The target is a serine aminopeptidase S33 domain-containing protein from Bacillaceae.

Target sequence: MHIRPAKELFLKGNDKGILLLHSYTSHTRDMKKLAEYLNKQIDCTCYVPLFNGHGEQSESLLTTTIHDWWKDVQEAYDFLQTQGVKKISVIGLSVGGIFTLKLAQEKPIDRLIVMSVPKDRTP

Starting antibody Fv: VH: QVQLQETGGGLVQPGGSMKISCVTSGFTFSKYDSSWVRQSPGKGLEWVAEIATKRRGRTTYYAPSVKGRFTVSRDDSQNMVYLQMNNLRAEDTGIYYCAQSSKFIDAMEYWGQGTTVTVSS VL: DIVLTQTPLTLPVSPGQRATISCRASQSVGNELYDALNWYQQKPGQPPKLLVHAASQLASGVPARFSGSGSGTDFTLTIHPVEPEDFATYYCQQVFANPITFGGGTKLEIK

A model of the two together, with the target as the first chain:
Amino acid sequence: MHIRPAKELFLKGNDKGILLLHSYTSHTRDMKKLAEYLNKQIDCTCYVPLFNGHGEQSESLLTTTIHDWWKDVQEAYDFLQTQGVKKISVIGLSVGGIFTLKLAQEKPIDRLIVMSVPKDRTP
Amino acid sequence: QVQLQETGGGLVQPGGSMKISCVTSGFTFSKYDSSWVRQSPGKGLEWVAEIATKRRGRTTYYAPSVKGRFTVSRDDSQNMVYLQMNNLRAEDTGIYYCAQSSKFIDAMEYWGQGTTVTVSS
Amino acid sequence: DIVLTQTPLTLPVSPGQRATISCRASQSVGNELYDALNWYQQKPGQPPKLLVHAASQLASGVPARFSGSGSGTDFTLTIHPVEPEDFATYYCQQVFANPITFGGGTKLEIK
């Protein structure tokens, strides 16, 4: 038996989009709970991308993993734009918060929330 | 609109080989993982093989019952997925469907109409 | 392999009633984000059609009278009210682990 990787969480709602960026596998359930809460309570369209490379332990892959995560963040934003949303807000935790700040410098974002971002980490 | 059609099925003797194909249109095939699922009379649905997208390395996966005998492949430029079946056995008889899943839905979202493979003397 | 056991094998109901179909997995099919359990409808001469993914999420275009529920090892598909077009065979599927496996099917029949 070989466990399959989870796919991403996308919850269709109204024309207000929320992108939820986690930092590591242990935080994914928190982002899932938050996305489900927001979708249920205010009917927004929520997307929780999963970043590849969690659990891989190659030093040469660590820098590549962060670069690939940034590409995944950009694609996730673009995907939400194709879903008929009018405004995109972003919620980021830890490393996801750093990507939230970096994304805000490059793309239109309605609102942003960043949580548990280390002070010595910047995008 | 989304269309999937399997072709290449037919009658084959045990120990023989056959290649079946699935042509797709109406969606961005290169962003979907492709699977082959078969169904036989008296048996339910059985997953056979999967090939991932190019971004995920076109990694292939096989059911234990077919591993080493079947090879799945894809051609994104032609919107095609293939299944090469070698050393066929009577228990490989069934209707073969191609099925597609996006990175957002962990399920087989689009299914073809199926092609029948009959392995018999 | 993860075995999916569907009950009942045959479910006679009348239009307008509630149909409840069970799927039990030999082990948990929950991953870090969702329960990797899907439901399909199949009518004679047709391929399966996705109804529910991630245990409870309706696929696009599926009527609200269909609902999925459950977690871990125990899952339910509910149809209420049953309409004439709903008489078909229903399959659960797990996508938590390879090999991907399906339940044996439940045939919903007119009573």
């Amino acid at each position: 038996m070989h466990i399959r990787p989870a796919k991403e969480l996308f919850l269709k709602g109204n024309d207000k989009g929320i992108l939820l960026l986690h930092s590591y596998t242990s935080h994914t359930r928190d982002m899932k709970k938050l996305a489900e809460y927001l979708n249920k309570q205010i009917d927004c369209t929520c997307y929780v991308p999963l970043f590849n490379g969690h659990g891989e332990q190659s030093e040469s892959l660590l820098t590549t993993t962060i670069h690939d995560w940034w590409k995944d963040v950009q694609e996730a934003y673009d995907f939400l734009q194709t879903q008929g949303v009018k405004k995109i807000s972003v919620i980021g935790l830890s490393v996801g918060g750093i990507f939230t700040l970096k994304l805000a410098q490059e793309k239109p974002i309605d609102r942003l929330i960043v949580m548990s971002v280390p002070k010595d980490r910047t995008p | 609109q989304v269309q999937l059609q399997e072709t290449g099925g037919g009658l084959v003797q045990p120990g023989g080989s056959m290649k079946i194909s699935c042509v797709t249109s109406g969606f961005t095939f290169s962003k979907y993982d492709s699977s082959w699922v078969r169904q036989s009379p008296g048996k339910g649905l059985e997953w056979v093989a999967e090939i991932a997208t190019k971004r995920r390395g076109r990694t292939t996966y096989y059911a234990p019952s077919v591993k080493g005998r079947f090879t799945v492949s894809r051609d994104d430029s032609q919107n095609m997925v293939y299944l090469q079946m070698n050393n066929l056995r009577a228990e490989d008889t069934g209707i073969y469907y191609c099925a597609q899943s996006s990175k957002f839905i962990d399920a087989m979202e689009y299914w073809g109409q199926g092609t029948t493979v009959t392995v018999s003397s | 392999d993860i075995v999916l056991t569907q009950t009942p094998l045959t479910l006679p109901v009348s239009p307008g009633q509630r149909a409840t179909i069970s799927c039990r997995a030999s082990q948990s099919v929950g991953n870090e984000l969702y329960d990797a359990l899907n439901w399909y409808q199949q009518k004679p001469g047709q391929p399966p059609k996705l109804l529910v993914h991630a245990a409870s999420q309706l696929a696009s275009g599926v009527p609200a009278r269909f609902s999925g529920s459950g977690s871990g090892t125990d899952f339910t598909l509910t149809i209420h009210p049953v309409e004439p077009e709903d008489f078909a065979t229903y399959y659960c599927q797990q996508v938590f682990a390879n090999p991907i496996t399906f339940g044996g099917g439940t045939k919903l029949e007119i009573k």

All structures and outcomes here come from computed predictions, and no affinity has been measured.

The first step is H:S102T in CDR-H3 (H: and L: mark the antibody's heavy and light chains, each numbered sequentially; unprefixed residues are the target's). The serine makes a backbone hydrogen bond with K7. Predicted affinity is essentially unchanged, and the starting design remains the incumbent. Threonine keeps the bond, which probably depends little on the side chain.

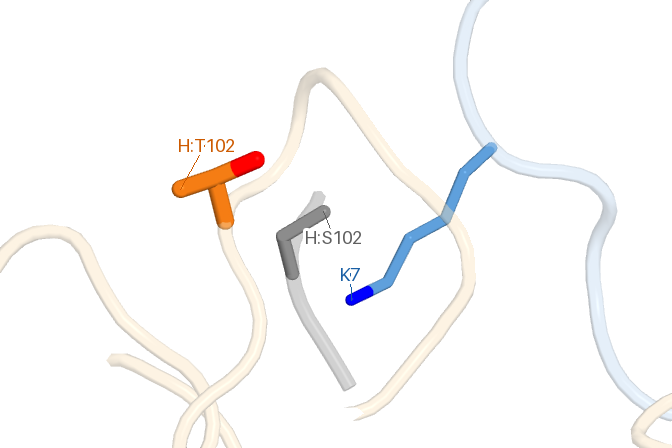
H:S102T beside K7, with the old side chain in gray, the new in orange and target residues in blue. Here and below, any dashes link polar atoms that lie close in one sampled model; the text counts only contacts that most of the models share.

Next, H:F104P and H:D106P replace a phenylalanine resting against Y47 and F79 and an aspartate lying against K7. The pair is favored by the calculation and becomes the incumbent. H:P104 keeps both aromatic partners, H:P106 only grazes K7, and H:K103 gains a salt bridge to D72. The prolines may stiffen CDR-H3 in a useful shape, though neither can be credited alone.

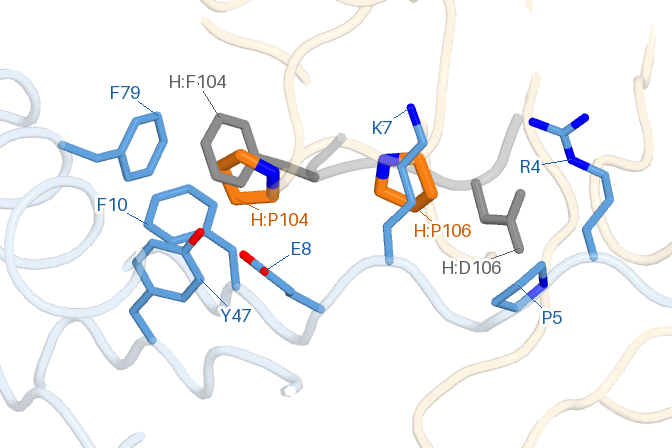
H:F104P and H:D106P with target residues including K7, Y47 and F79.

H:S101Q, L:N31S and L:N98G come together. H:S101 hydrogen-bonds to K7, L:N31 touches A6, and L:N98 pairs backbones with H2 while packing and hydrogen-bonding against R4. The modelled interaction gets much weaker. Glutamine loses K7, serine finds no stable partner, and glycine retains only the H2 pairing. Loosening the hold on both R4 and K7 is a likely cause.

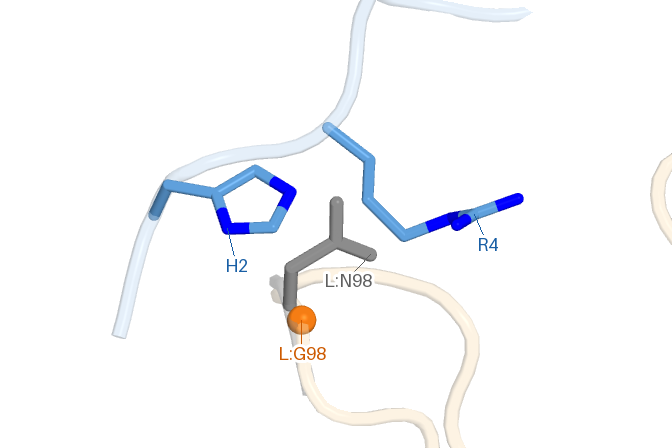
L:N98G near H2 and R4.

The following step combines H:E50Q, L:A97N and L:N98W, altering a salt bridge to R4, a contact with I3 and the asparagine's bonds to H2 and R4. This variant is strongly disfavored by the calculation. No reliable pose emerges, so its contacts are unknown. Removing the countercharge to R4 while adding bulk nearby could be responsible.

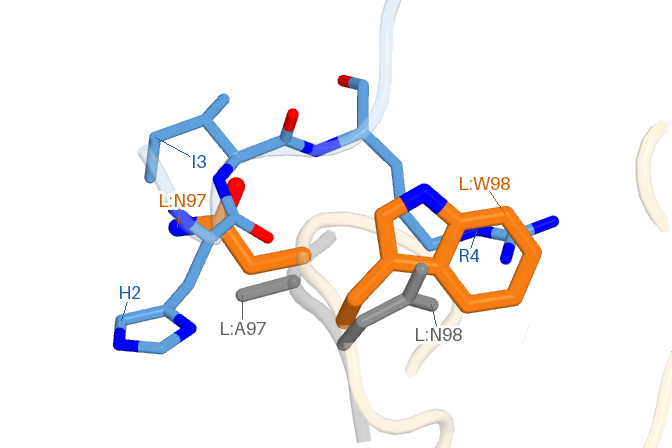
L:N98W and L:A97N, overlaid on the incumbent's pose, with H2, I3 and R4.

H:K103R changes a CDR-H3 lysine that forms salt bridges with E8 and D72. The variant is predicted to bind more tightly and takes over as incumbent. Arginine keeps those bridges, packs against D72 and also reaches E75, which H:R55 releases. Its broad guanidinium group seems well suited to these clustered carboxylates.

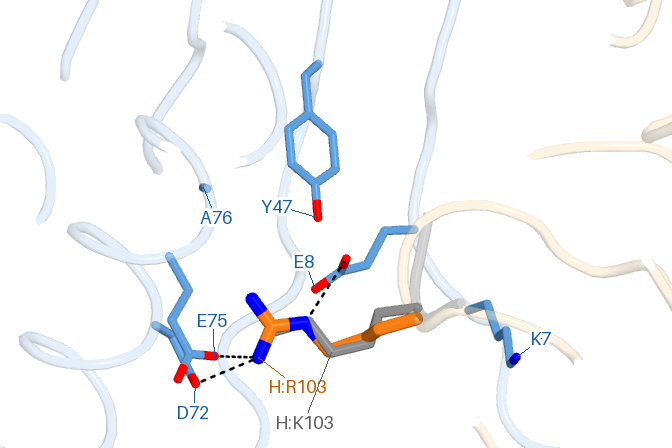
H:K103R among target residues including E8, D72 and E75.

In CDR-L2, L:S60T replaces a serine with no persistent target contact. The prediction is about level, so the incumbent stays. Threonine merely brushes Q83, apparently too peripheral to matter.

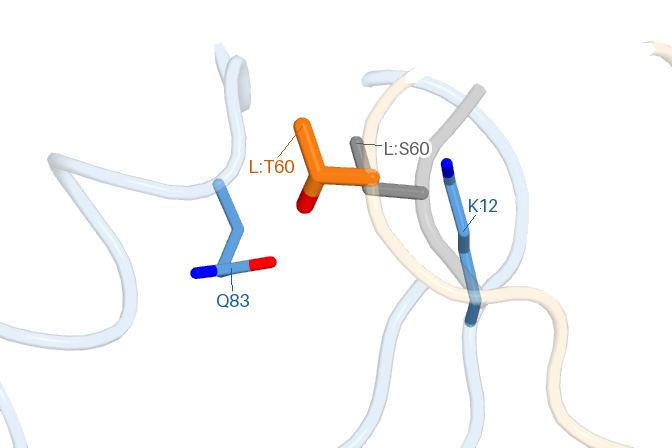
L:S60T near K12 and Q83.

H:P104Y, L:L33F and L:V95Y then introduce aromatic rings. The proline lies against Y47 and F79, the CDR-L1 leucine against A6, E8 and T28, and the CDR-L3 valine makes a backbone hydrogen bond with R4. The design comes out far behind in the prediction. H:Y104 keeps its partners and L:Y95 touches R4 and K7, but L:F33 trades its contacts for K32. Crowding is plausible, although no one ring can be blamed.

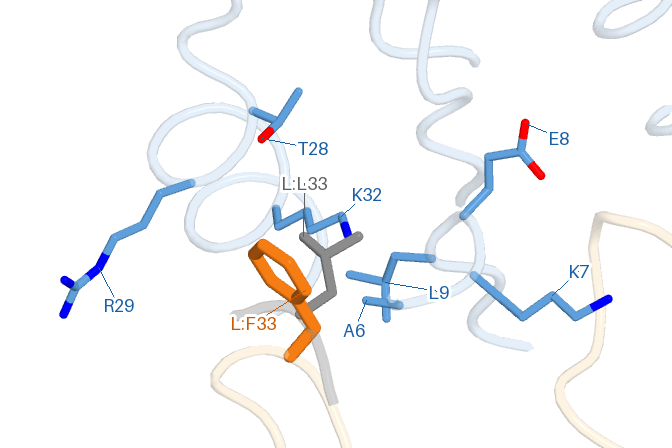
L:L33F with target residues including A6, E8, T28 and K32.

L:Y34L removes a CDR-L1 tyrosine that packs against A6 and K7 and hydrogen-bonds to the K7 backbone. Predicted affinity is much lower. Leucine still touches K7, but the pose moves, and H:D33, H:S101 and H:S102 all lose their bonds to that lysine. The tyrosine's ring and hydroxyl probably position K7 for the heavy chain.

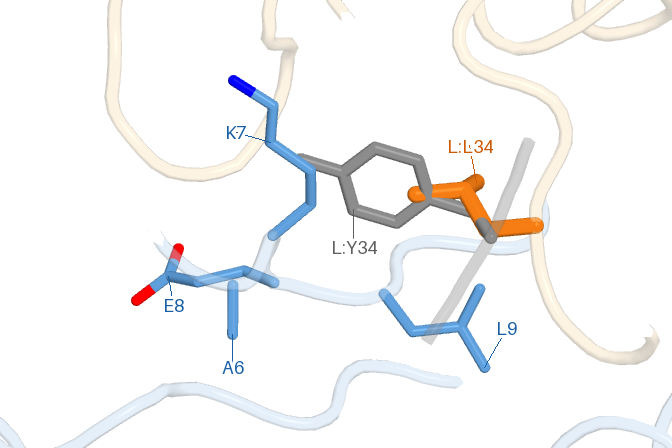
L:Y34L beside A6, K7, E8 and L9.

H:P106L alters the proline that now rests against K7. The variant is predicted to bind far more weakly. Although leucine keeps that contact, the pose shifts and the same heavy-chain bonds to K7 disappear, despite gains elsewhere. Since the starting aspartate also allowed those bonds, leucine's branched, nonpolar bulk may matter as much as the loss of rigidity.

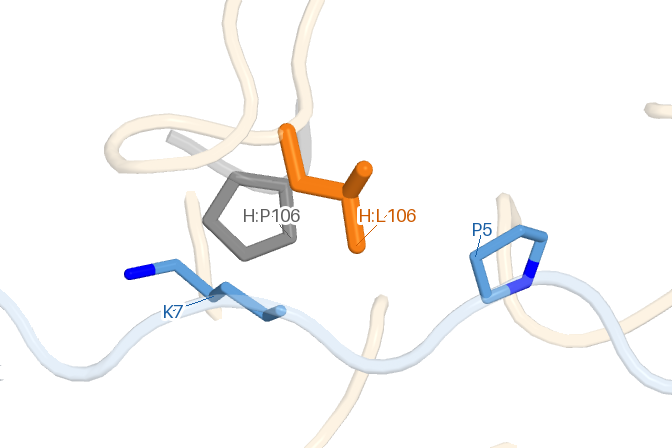
H:P106L beside P5 and K7.

The next step joins H:P104F, H:I105Y and L:V95F. Beforehand, the proline meets Y47 and F79, the isoleucine skims K7 and F10, and the valine has its backbone bond with R4. The calculation strongly disfavors the combination. H:F104 adds E8 and H:Y105 gains nothing, while L:F95 packs against R4 without the bond. L:N31 also leaves A6 and L:L33 leaves E8, suggesting that the larger rings disturb the fit.

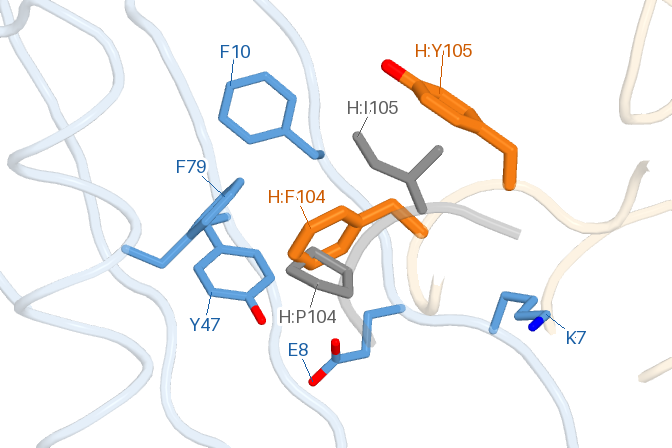
H:P104F and H:I105Y with K7, E8, F10, Y47 and F79.

H:K31R, L:V95I and L:I100L are all conservative mutations. The CDR-H1 lysine hardly reaches E75, while the valine bonds to R4 through the backbone and the isoleucine packs against it. This design comes out ahead in the prediction and is the new incumbent. H:R31 forms salt bridges with E75 and D78, and both light-chain positions keep their R4 contacts. H:R55 regains E75, while H:R103 gives up its bridges to D72 and E75 and pairs backbones with E8. Better coverage of the acidic helix may explain the gain, but the mutations are not separated.

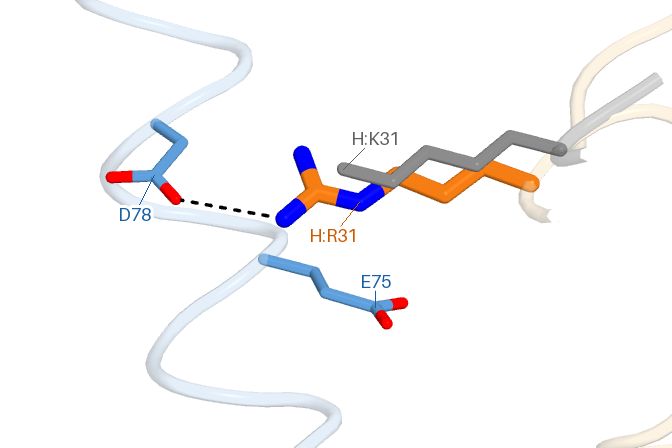
H:K31R with E75 and D78.

L:L33Y replaces the leucine now nestled among A6, E8, T28 and K32. The modelled interaction gets weaker. Tyrosine lies instead against R29, K32 and K33, hydrogen-bonding to R29, and H:D33 and H:S101 lose their bonds to K7. Like phenylalanine earlier, it appears too large for the leucine's niche.

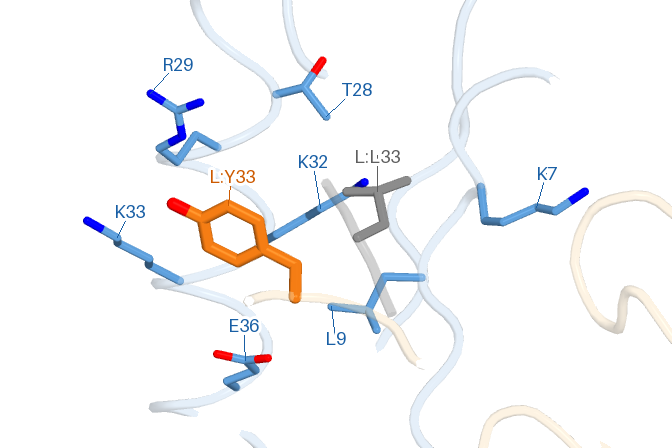
L:L33Y with target residues including T28, R29, K32 and K33.

L:S60T recurs on the current incumbent, where the serine still lacks a stable partner. The calculation has no real preference, and serine is retained. Threonine only grazes K12 and Q83, consistent with a position at the rim.

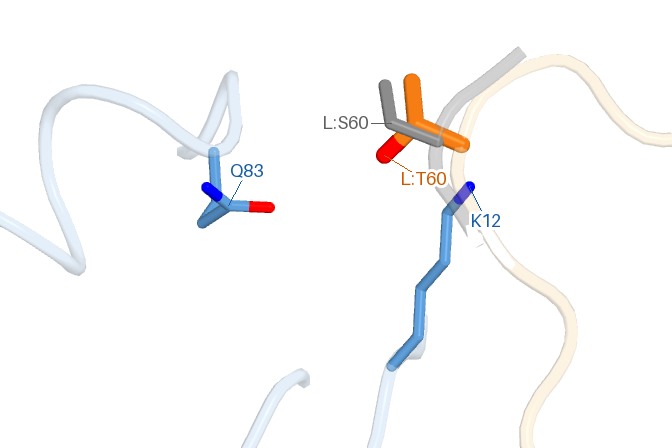
L:S60T with K12 and Q83.

H:P104F and L:L100I restore starting residues in place of the proline against Y47 and F79 and the leucine against R4. Predicted affinity falls sharply. Isoleucine still meets R4, but phenylalanine lies against E8, F10 and F79 rather than Y47, and H:R31 loses E75. Because earlier incumbents carried L:I100, the phenylalanine is the likelier cause, though it is not tested alone.

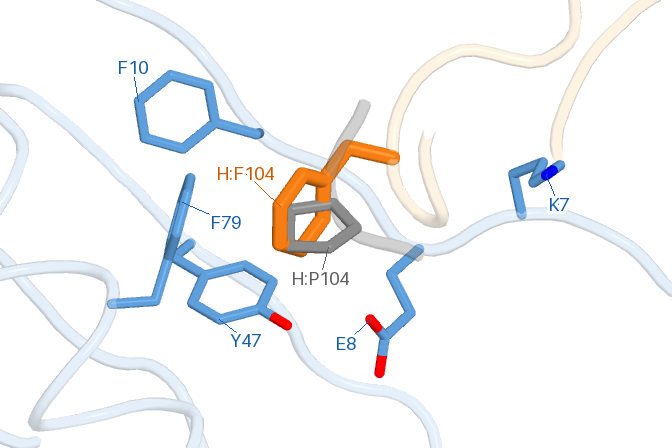
H:P104F among K7, E8, F10, Y47 and F79.

H:R31S, H:R55K and H:M108P follow. H:R31 bridges to E75 and D78; H:R55, in CDR-H2, bridges to D72 and E75, touches K71 and bonds to the D68 backbone; H:M108 has no lasting target contact. The design falls well behind in the prediction. Serine loses the helix, lysine keeps only the salt bridges, and proline stays out of contact. A reduced hold on the helix is a likely reason, and the proline may also distort CDR-H3, where H:S101 loses K7.

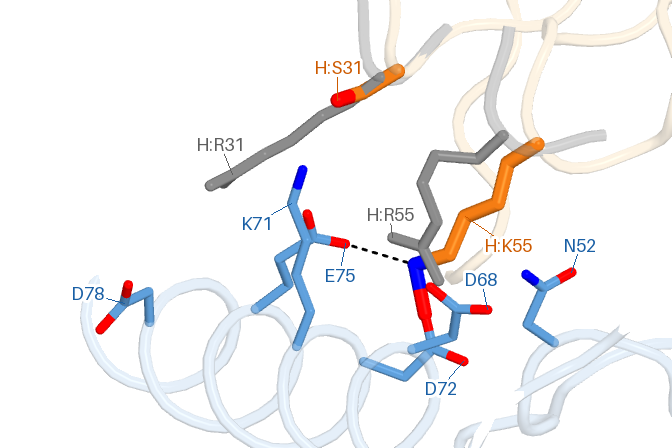
H:R55K and H:R31S with target residues including D68, D72, E75 and D78.

L:N31D, L:F96N and L:L100F change residues that pack against A6, I3 and R4, respectively; L:F96 also pairs backbones with R4. Much weaker binding is predicted. Aspartate makes only glancing contacts, asparagine hydrogen-bonds to R4 but loses I3 and the pairing, and L:F100 turns to M1 and H2. The pose shifts, breaking the salt bridges from H:E50 to R4 and H:D33 to K7, probably because CDR-L3 no longer aligns the target's N-terminal segment.

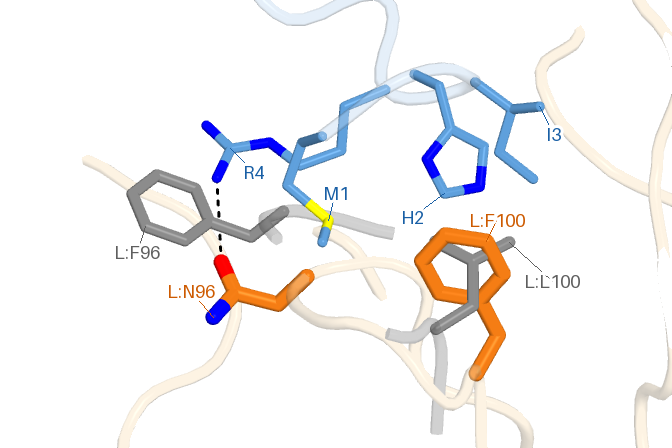
L:L100F and L:F96N with M1, H2, I3 and R4.

The best design overall carries H:K31R, H:K103R, H:F104P, H:D106P, L:V95I and L:I100L. It is predicted to bind far more tightly than the start, with a confidently modelled interface.

Final sequence: VH: QVQLQETGGGLVQPGGSMKISCVTSGFTFSRYDSSWVRQSPGKGLEWVAEIATKRRGRTTYYAPSVKGRFTVSRDDSQNMVYLQMNNLRAEDTGIYYCAQSSRPIPAMEYWGQGTTVTVSS VL: DIVLTQTPLTLPVSPGQRATISCRASQSVGNELYDALNWYQQKPGQPPKLLVHAASQLASGVPARFSGSGSGTDFTLTIHPVEPEDFATYYCQQIFANPLTFGGGTKLEIK

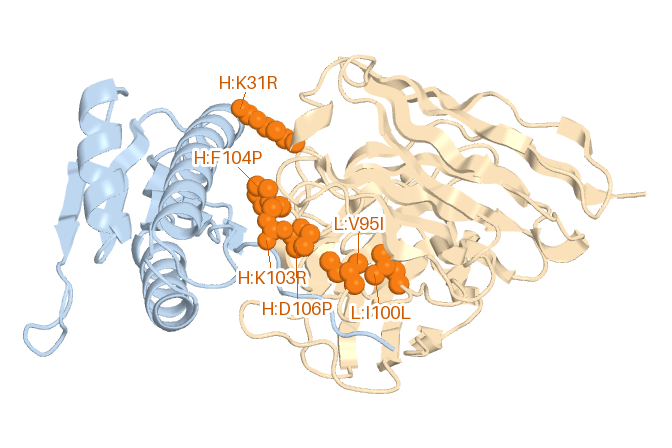
The final complex, with the target in pale blue, the antibody in pale orange and side chains that differ from the start as orange spheres.

The predictions favor a binder that holds the target's N-terminal loop while covering its acidic helix. R4 is best met by the carboxylate of H:E50, asparagine at L:98 and aliphatic side chains at L:95 and L:100, with L:F96 against I3 and CDR-L3 pairing backbones with H2 and R4. K7 calls for the carboxylate of H:D33, the small hydroxyl side chain of H:S101 and tyrosine at L:34. Arginines at H:31, H:55 and H:103 suit the acidic E8, D72, E75 and D78. Compact residues are preferred for packing: proline at H:104 against Y47 and F79, proline at H:106 beside K7, and leucine at L:33.

The calculation disfavors leucine at L:34 or H:106 and tyrosine at L:33. On the less direct evidence of combined mutations, it also argues against aromatic rings at H:104, L:95, L:98 and L:100, and against stripping charged or polar partners from R4, K7 or the helix. Serine and threonine are about equivalent at H:102 and L:60.